# Redesigning a nanobody against ribonuclease H

The starting design was a nanobody that sat against a strand and a neighbouring helix of a Bacillota ribonuclease H, gripping them with its CDR2 and CDR3 loops. All structures and effects described here were computed, and none was confirmed by experiment.

Target sequence: MIEVYTDAAASGDPGPSAAGVIIKQGATLIEHSFYLNERNNHEAEFLAVIKALEVCREDFPDEIISIRSDAKIVIDTIEKGYTKNEKFSPLLTTIQDLEENFPYVFYKWVPEKQNKNADRVARAALLKHTKLR

Starting nanobody: QVQLQESGGGLVQPGGSLRLSCAASGFTFSRFIMSWVRQAPGEGREWVSDITRRGKFTFYADSVKGRFTIARDNVKNTLYLLMDSLKSDDTAVYYCARVRGSGGGSVEYIDHWGQGTQVTVSS

In silico complex, binder last:
């Protein structure tokens, strides 16, 4: 089972956004970061999950994936399997398509204090991008 | 409305085989992980097996691994359980079940159940 932590960081809502993805392998943490362009905050959290599943599709095909996020509305929406929100619906469809690459994908909500590494990576990516502009 | 209708249960001697079938209707069968669950007399429900949406992956409880085979036909909207080397401990009502979402391996992930089919293993 591959443990993955996701978080998004943003400057405004909507605003420039970035994702942090932390893959835990024993004592080792593998870090990925992504600039997401202009997003609202919930949109950015869905995209962070999408980026995590895309990394796992490349690096851990056919493995069981466990996604951890501190964005409760995103976890609840993904587990529910549908949404009436027009902005979230295509993101949810993308997540469901990516799930086909894995035997199981589990989603777990975690408190923010248990997601500090993903938050740090997301904020660093956001700061780097906005500082260089 | 979601409907799951099992068939193929019966009385069999130890070491025997049975093939269970489940006809699914009222939903897009190929978009769901499907499961078999059993309940022995006086006991709780026990997860037996899952199969992923396209059938690429299969999972089994340790108690049935190597003896049972789950399969699906997404054209006929049918779920199967091939049971070999049956033991008296396999005596139970077997339920076809639909899994909610993308997780599995436990009854907690199931959102719809069939009526069940009785399997009895006795000499």
């Amino acid at each position: 089972m591959i443990e993955v932590y996701t978080d998004a960081a943003a400057s405004g809502d909507p605003g420039p956004s970035a994702a942090g993805v932390i893959i835990k392998q024993g004592a080792t943490l593998i870090e990925h970061s992504f600039y997401l362009n202009e997003r609202n905050n919930h949109e950015a959290e869905f995209l962070a999950v999408i980026k995590a599943l895309e990394v796992c599709r490349e690096d851990f095909p056919d493995e069981i994936i466990s996604i951890r996020s501190d964005a409760k509305i995103v976890i609840d929406t993904i587990e529910k399997g549908y949404t009436k929100n027009e902005k979230f619906s295509p993101l949810l469809t993308t997540i469901q398509d990516l799930e086909e690459n894995f035997p199981y994908v589990f989603y777990k909500w975690v408190p923010e204090k248990q997601n500090k590494n993903a938050d740090r990576v997301a904020r660093a990516a956001l700061l780097k991008h906005t500082k260089l502009r | 409305q979601v409907q799951l209708q099992e068939s193929g249960g019966g009385l069999v001697q130890p070491g025997g085989s049975l093939r269970l079938s489940c006809a699914a209707s009222g939903f897009t069968f190929s978009r769901f992980i499907m499961s078999w669950v059993r309940q022995a007399p006086g006991e709780g429900r026990e997860w037996v097996s899952d199969i992923t949406r396209r059938g690429k992956f299969t999972f089994y409880a340790d108690s049935v691994k190597g003896r049972f085979t789950i399969a699906r036909d997404n054209v006929k909207n049918t779920l199967y359980l091939l049971m070999d080397s049956l033991k008296s401990d396999d005596t139970a009502v077997y339920y076809c079940a639909r899994v909610r979402g993308s997780g599995g391996g436990s009854v907690e992930y199931i959102d719809h159940w069939g009526q069940g089919t009785q399997v009895t293993v006795s000499s």

Residues are numbered sequentially along each chain, not by an antibody scheme. In CDR2, Asp50 hydrogen bonded to target Tyr104, while Phe57 and Phe59 covered the surface around target Pro103. Binder Arg53 formed salt bridges with target Glu99 and Glu100, and binder Lys56 paired with target Asp62. In CDR3, Ser102 bonded to target Glu99 and Val105, the Gly105 backbone bonded to target Tyr104, and Tyr109 leaned on target Phe106.

Each variant was built on the best design so far, called the baseline, and compared with it.

1. G104F was predicted to be strongly deleterious. Binder Gly104, in CDR3, had only grazed target Tyr104 and Phe106, and with phenylalanine there the nanobody could not be placed reliably. The ring may have lacked room, or the loop may have needed a backbone shape that glycine adopts more easily.

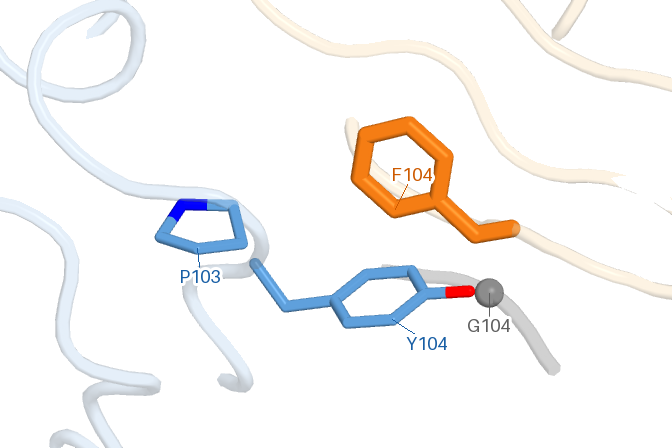
G104F near target Pro103 and Tyr104, with the old residue in gray, the new side chain in orange and target residues in blue. Only one of the repeated predictions is pictured each time, with dashes for its possible hydrogen bonds; the discussion ignores those that don't recur across predictions.

2. With S102H, predicted affinity decreased. Histidine preserved the backbone pairing with target Val105, but replaced serine's side-chain hydrogen bonds with bonds to the backbone of target Glu99 and Phe102. It also touched target Tyr104. The new contacts did not pay off, perhaps because a ring fitted awkwardly so close to the target strand.

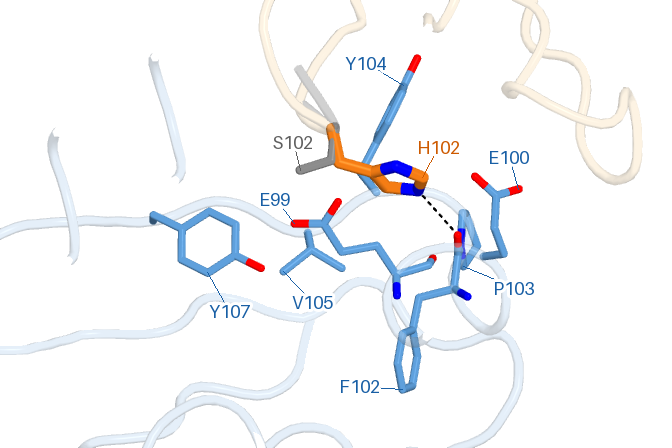
S102H among target Glu99, Phe102, Tyr104 and Val105.

3. S102Y was predicted to weaken binding. Serine had nestled against target Glu99 and Val105, whereas the tyrosine variant had no dependable binding arrangement. Together with the histidine result, this suggested a site poorly suited to bulky side chains.

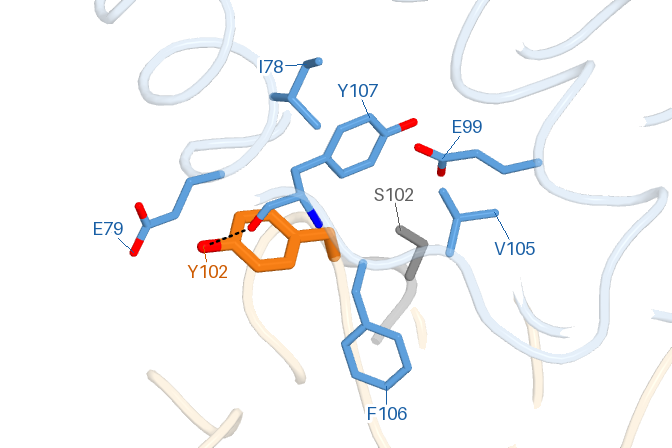
S102Y with target Glu99, Val105, Phe106 and Tyr107.

4. G104E was expected to reduce affinity sharply. Glycine's faint contact with target Tyr104 and Phe106 gave way to a complex too uncertain to interpret. A flexible acid had now fared about as poorly as an aromatic ring, pointing to size or backbone geometry more than charge.

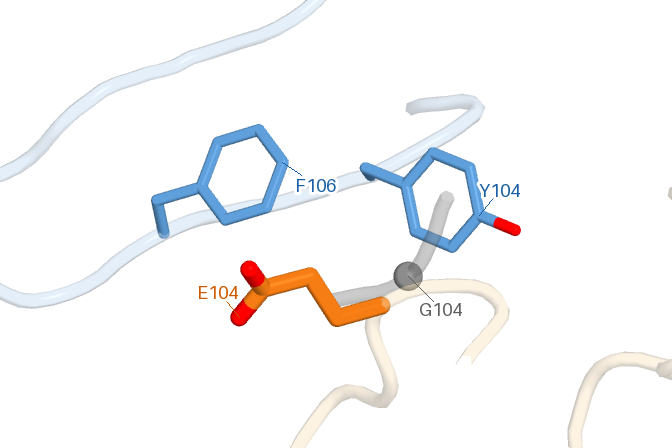
G104E beside target Tyr104 and Phe106.

5. G105M was predicted to be neutral and was not kept. Binder Gly105 had made a backbone hydrogen bond to target Tyr104, while methionine instead lay against that residue and target Phe106. Binder Arg53 also lost its salt bridge to target Glu100. The added nonpolar contact may have roughly offset the polar losses.

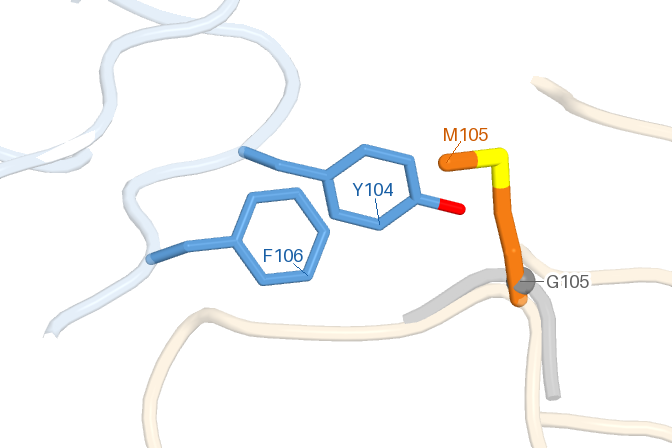
G105M alongside target Tyr104 and Phe106.

6. S102A was predicted to strengthen binding, and this variant became the baseline. Removing the hydroxyl cost the side-chain hydrogen bonds to target Glu99 and Val105, yet alanine still fitted against both and kept the backbone pairing with Val105. A hydroxyl must shed water to enter an interface, and serine's bonds may not have repaid that cost.

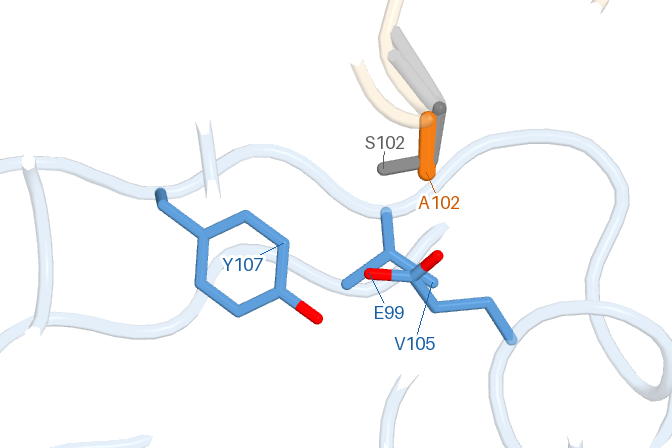
S102A with target Glu99, Val105 and Tyr107.

7. Y109R left predicted affinity about the same, so the baseline retained tyrosine. Arginine maintained this CDR3 position's contact with target Phe106 and added a salt bridge to target Glu79, which also paired with binder Arg100. Exposed salt bridges compete with water, which could explain why they brought no clear gain.

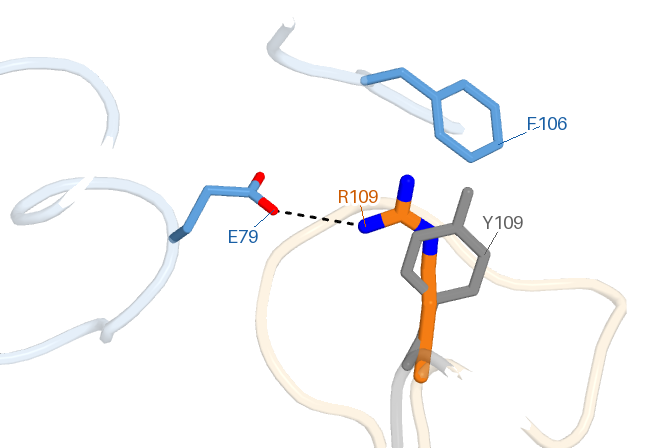
Y109R near target Glu79 and Phe106.

8. Predicted affinity decreased steeply with D50A. Binder Asp50 had hydrogen bonded to target Tyr104, something alanine's methyl group cannot do, and the variant found no convincing position on the target. The aspartate appeared to help anchor CDR2 on that tyrosine.

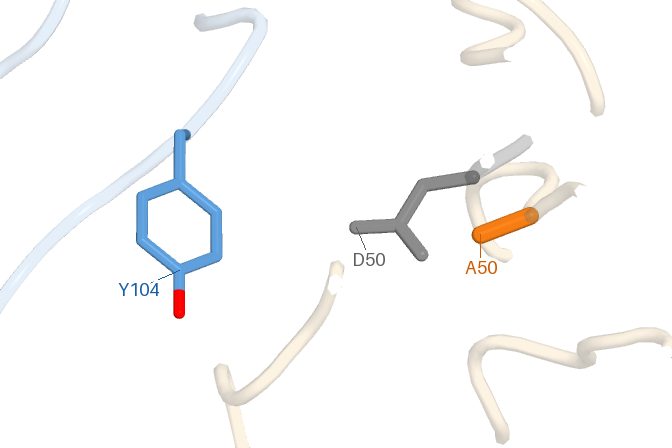
D50A and target Tyr104.

9. G103A was expected to have little effect on affinity and was set aside. Like glycine, alanine paired through its backbone with target Val105, and it also reached target Phe106. Elsewhere, binder Arg31, Thr52 and Arg100 picked up contacts with target Asp97, Pro103 and Glu79, respectively, while binder Arg53 lost its bridge to target Glu100. A methyl group seemed to be tolerated here.

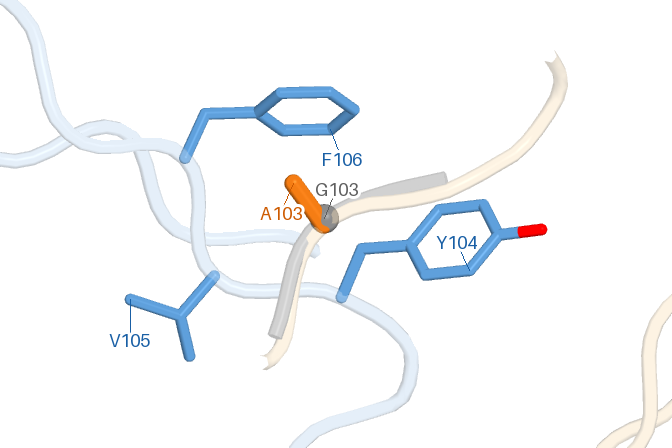
G103A next to target Tyr104, Val105 and Phe106.

10. R54D was predicted to be beneficial and joined S102A in the baseline. Binder Arg54, in CDR2, had formed a salt bridge with target Glu100, whereas aspartate made no lasting contact. The nanobody shifted, bringing its Thr52 against target Pro103 and Tyr104 and its Phe57 against target Ile64. Salt bridges from binder Arg53 to target Glu99 and from binder Lys56 to target Asp62 disappeared. The benefit may therefore have been indirect, with a closer fit outweighing the lost charge pairs.

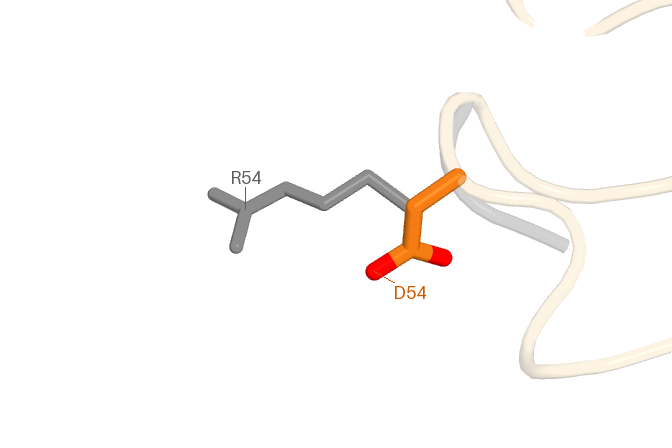
R54D, with the old binder laid onto the new pose and no target residue near enough to draw.

11. G105F was predicted to weaken binding greatly. Glycine had offered a backbone hydrogen bond to target Tyr104, and the phenylalanine variant yielded no trustworthy complex. Methionine had been tolerated on an earlier baseline, so the trouble may have been the rigid ring, or less room after the nanobody shifted.

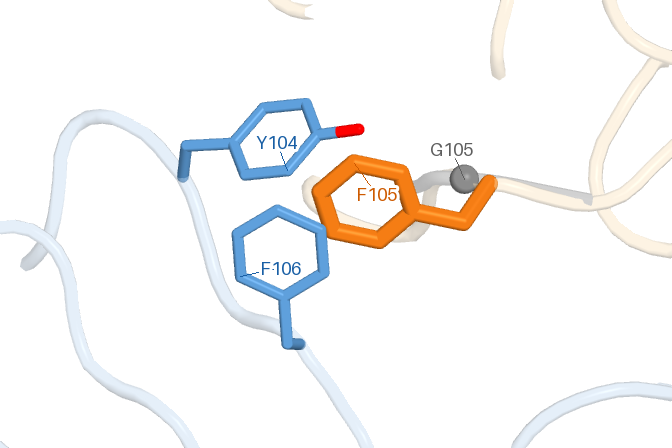
G105F laid onto the earlier design's pose, with target Tyr104 and Phe106.

12. A102S, a return to the original residue, was expected to reduce affinity. Serine still touched target Glu99 and paired with target Val105, but alanine's backbone bond to Glu99 was replaced by a bond to the backbone of target Phe102. Binder Phe57 also lost contact with target Pro103. The preference for alanine over serine thus held in a second setting.

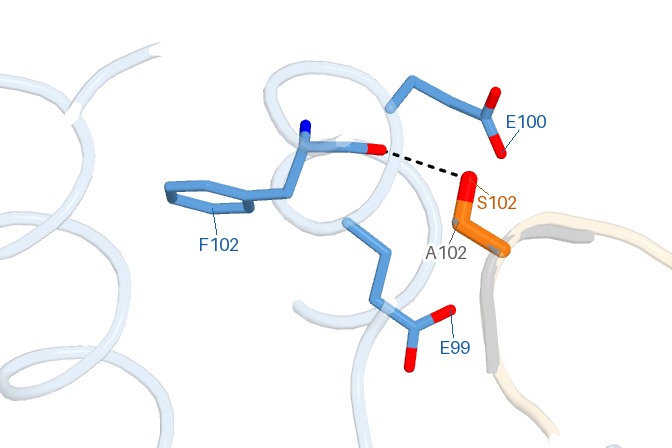
A102S with target Glu99, Glu100 and Phe102.

13. G104I brought a large decrease in predicted affinity. In this baseline, binder Gly104 made a backbone-to-backbone hydrogen bond with target Val105. With isoleucine the nanobody's placement became uncertain, plausibly because a sizeable side chain kept the loop from approaching the strand.

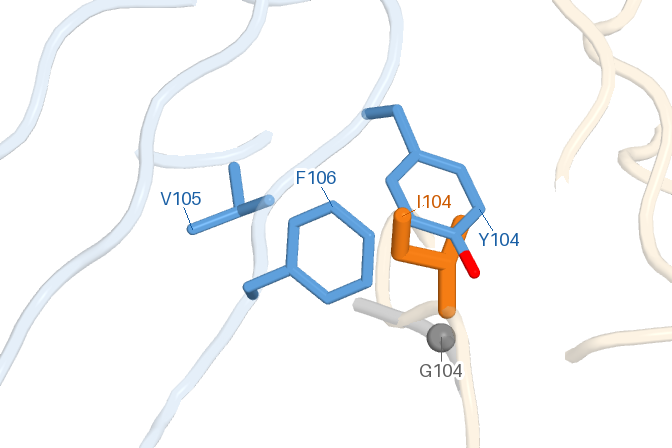
G104I superimposed on the earlier design's pose, near target Tyr104, Val105 and Phe106.

14. G104L was predicted to be highly deleterious. Where glycine had paired with target Val105, leucine left no reliable interface to inspect. Leucine branches farther from the backbone than isoleucine, so the location of the branch was unlikely to be the issue. Aromatic, acidic and aliphatic replacements had all fared badly.

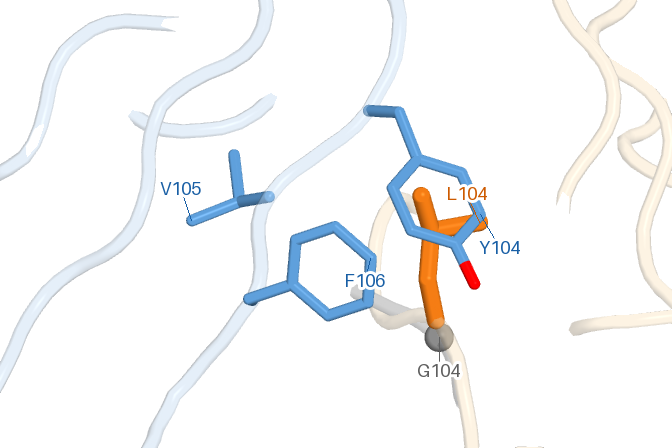
G104L placed on the earlier design's pose, beside target Tyr104, Val105 and Phe106.

15. G103Y was expected to reduce affinity severely. Binder Gly103 had bonded through its backbone to target Glu99. The variant docked differently, with tyrosine against target Lys84, Asn85, Glu86 and Ser89. Since alanine had been tolerated, the usual site probably had space for a methyl group but not a large ring.

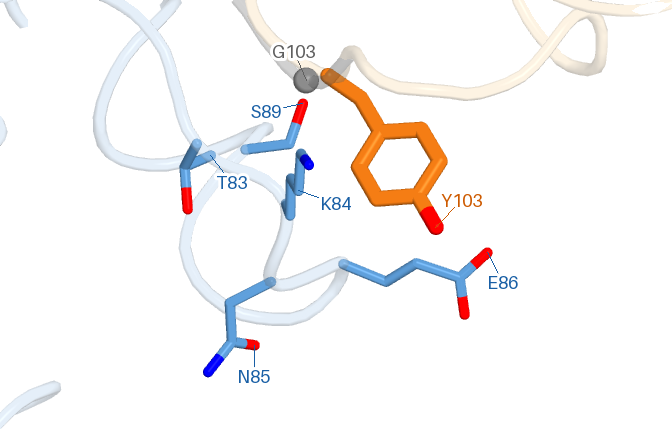
G103Y with target Lys84, Asn85, Glu86 and Ser89, the old binder laid onto the new pose.

16. With D50N, binding was predicted to weaken markedly. Asparagine retained both the hydrogen bond and the close contact with target Tyr104. Binder Gly104 lost its pairing with target Val105, while binder Arg53 and Ala102 gained contacts with target Phe102 and Tyr104, respectively. These changes did not readily explain so large an effect. Taken with D50A, the result hinted that the negative charge itself mattered.

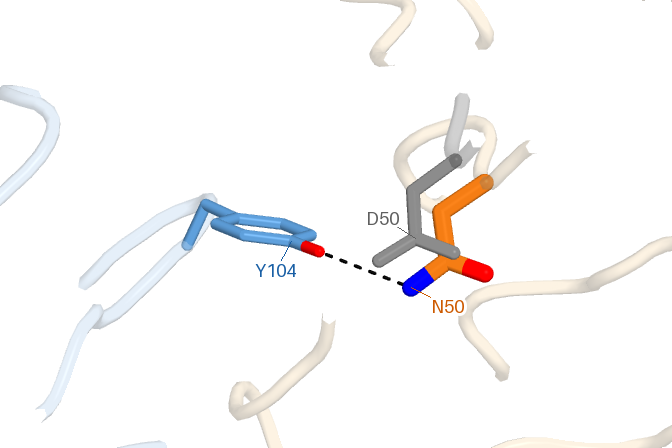
D50N beside target Tyr104.

17. Predicted affinity decreased substantially with A102G. Glycine kept the backbone bonds to target Glu99 and Val105 but lacked alanine's snug contact with Glu99. Binder Arg53 traded its salt bridge with target Glu100 for a bond to the backbone of target Phe102, and binder Gly104 let go of target Val105. Alanine's methyl group may have both filled a small space and steadied a glycine-rich loop.

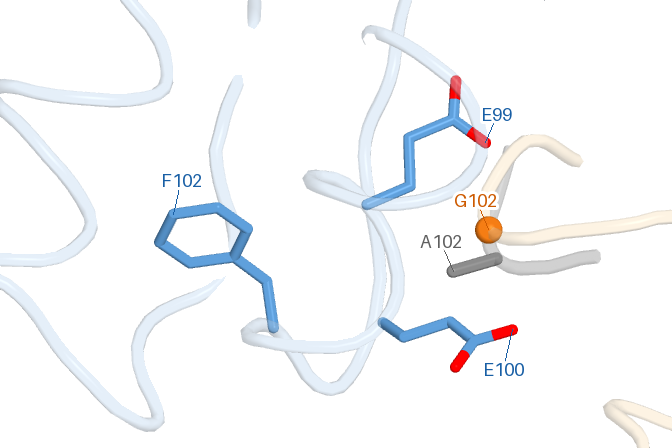
A102G near target Glu99, Glu100 and Phe102.

18. F59V, G103A and Y109R together were expected to enhance affinity, and all three were kept. Binder Phe59 had touched target Ile64, Tyr104 and Phe106, while valine reached only Tyr104. Binder Ala103 exchanged glycine's backbone bond to target Glu99 for close contact with target Glu99 and Val105. Binder Tyr109 had rested on target Glu79 and Tyr107, whereas arginine bonded to the backbone of target Ile78 and Glu79, lay against Gly81 and formed a salt bridge with Glu99. Binder Ala102 and Glu108 gained contacts with target Glu100 and Lys80, respectively, and binder Arg100 lost its bond to target Glu79. No single substitution could be credited: G103A and Y109R had each been neutral on an earlier baseline, and F59V was never tried alone.

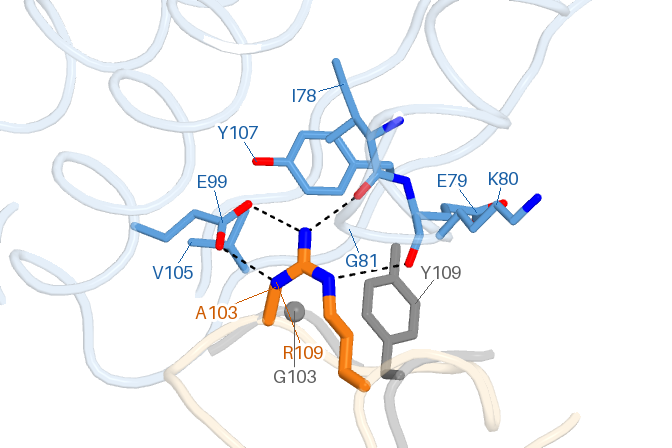
Y109R and G103A among target Ile78, Glu79, Gly81, Glu99 and Val105.

Variant 18 was the best design overall, carrying R54D, F59V, S102A, G103A and Y109R. It was predicted to bind far more strongly than the starting nanobody, and its interface was modelled with confidence.

Final nanobody: QVQLQESGGGLVQPGGSLRLSCAASGFTFSRFIMSWVRQAPGEGREWVSDITRDGKFTVYADSVKGRFTIARDNVKNTLYLLMDSLKSDDTAVYYCARVRGAAGGSVERIDHWGQGTQVTVSS

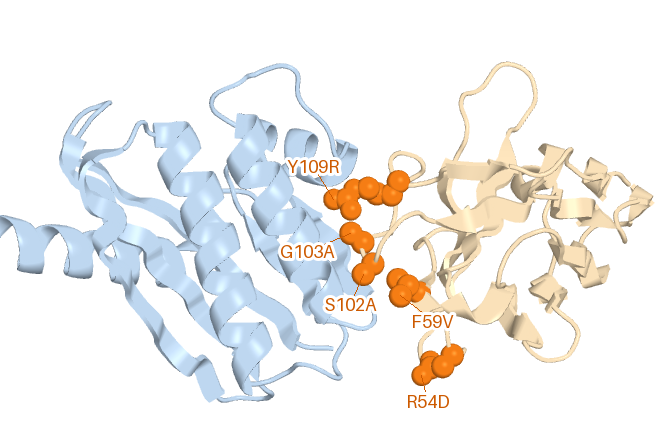
The whole final complex, with the target in pale blue, the binder in pale orange and side chains that differ from the start as orange spheres.

The predictions favored a binder that surrounded target Tyr104 and paired a compact loop with the backbone of target Val105. In the final design, binder Ile33, Asp50, Thr52, Val59 and the Gly105 backbone all met that tyrosine, while binder Phe57 covered target Ile64 and Pro103. Binder position 50 called for aspartate, with even asparagine a poor substitute. In CDR3, the preferred pattern was alanine at 102, glycine or alanine at 103, and glycine at 104 and 105, although methionine was tolerated at 105 in the starting design.

Around this core, the favored design met target Glu100 with binder Arg53 and target Glu99 with binder Arg109. More salt bridges were not automatically better, since aspartate outperformed arginine at binder position 54. The predictions argued against aromatic rings anywhere from binder position 102 to 105, against glycine at 102, and against giving up Gly104 or Asp50.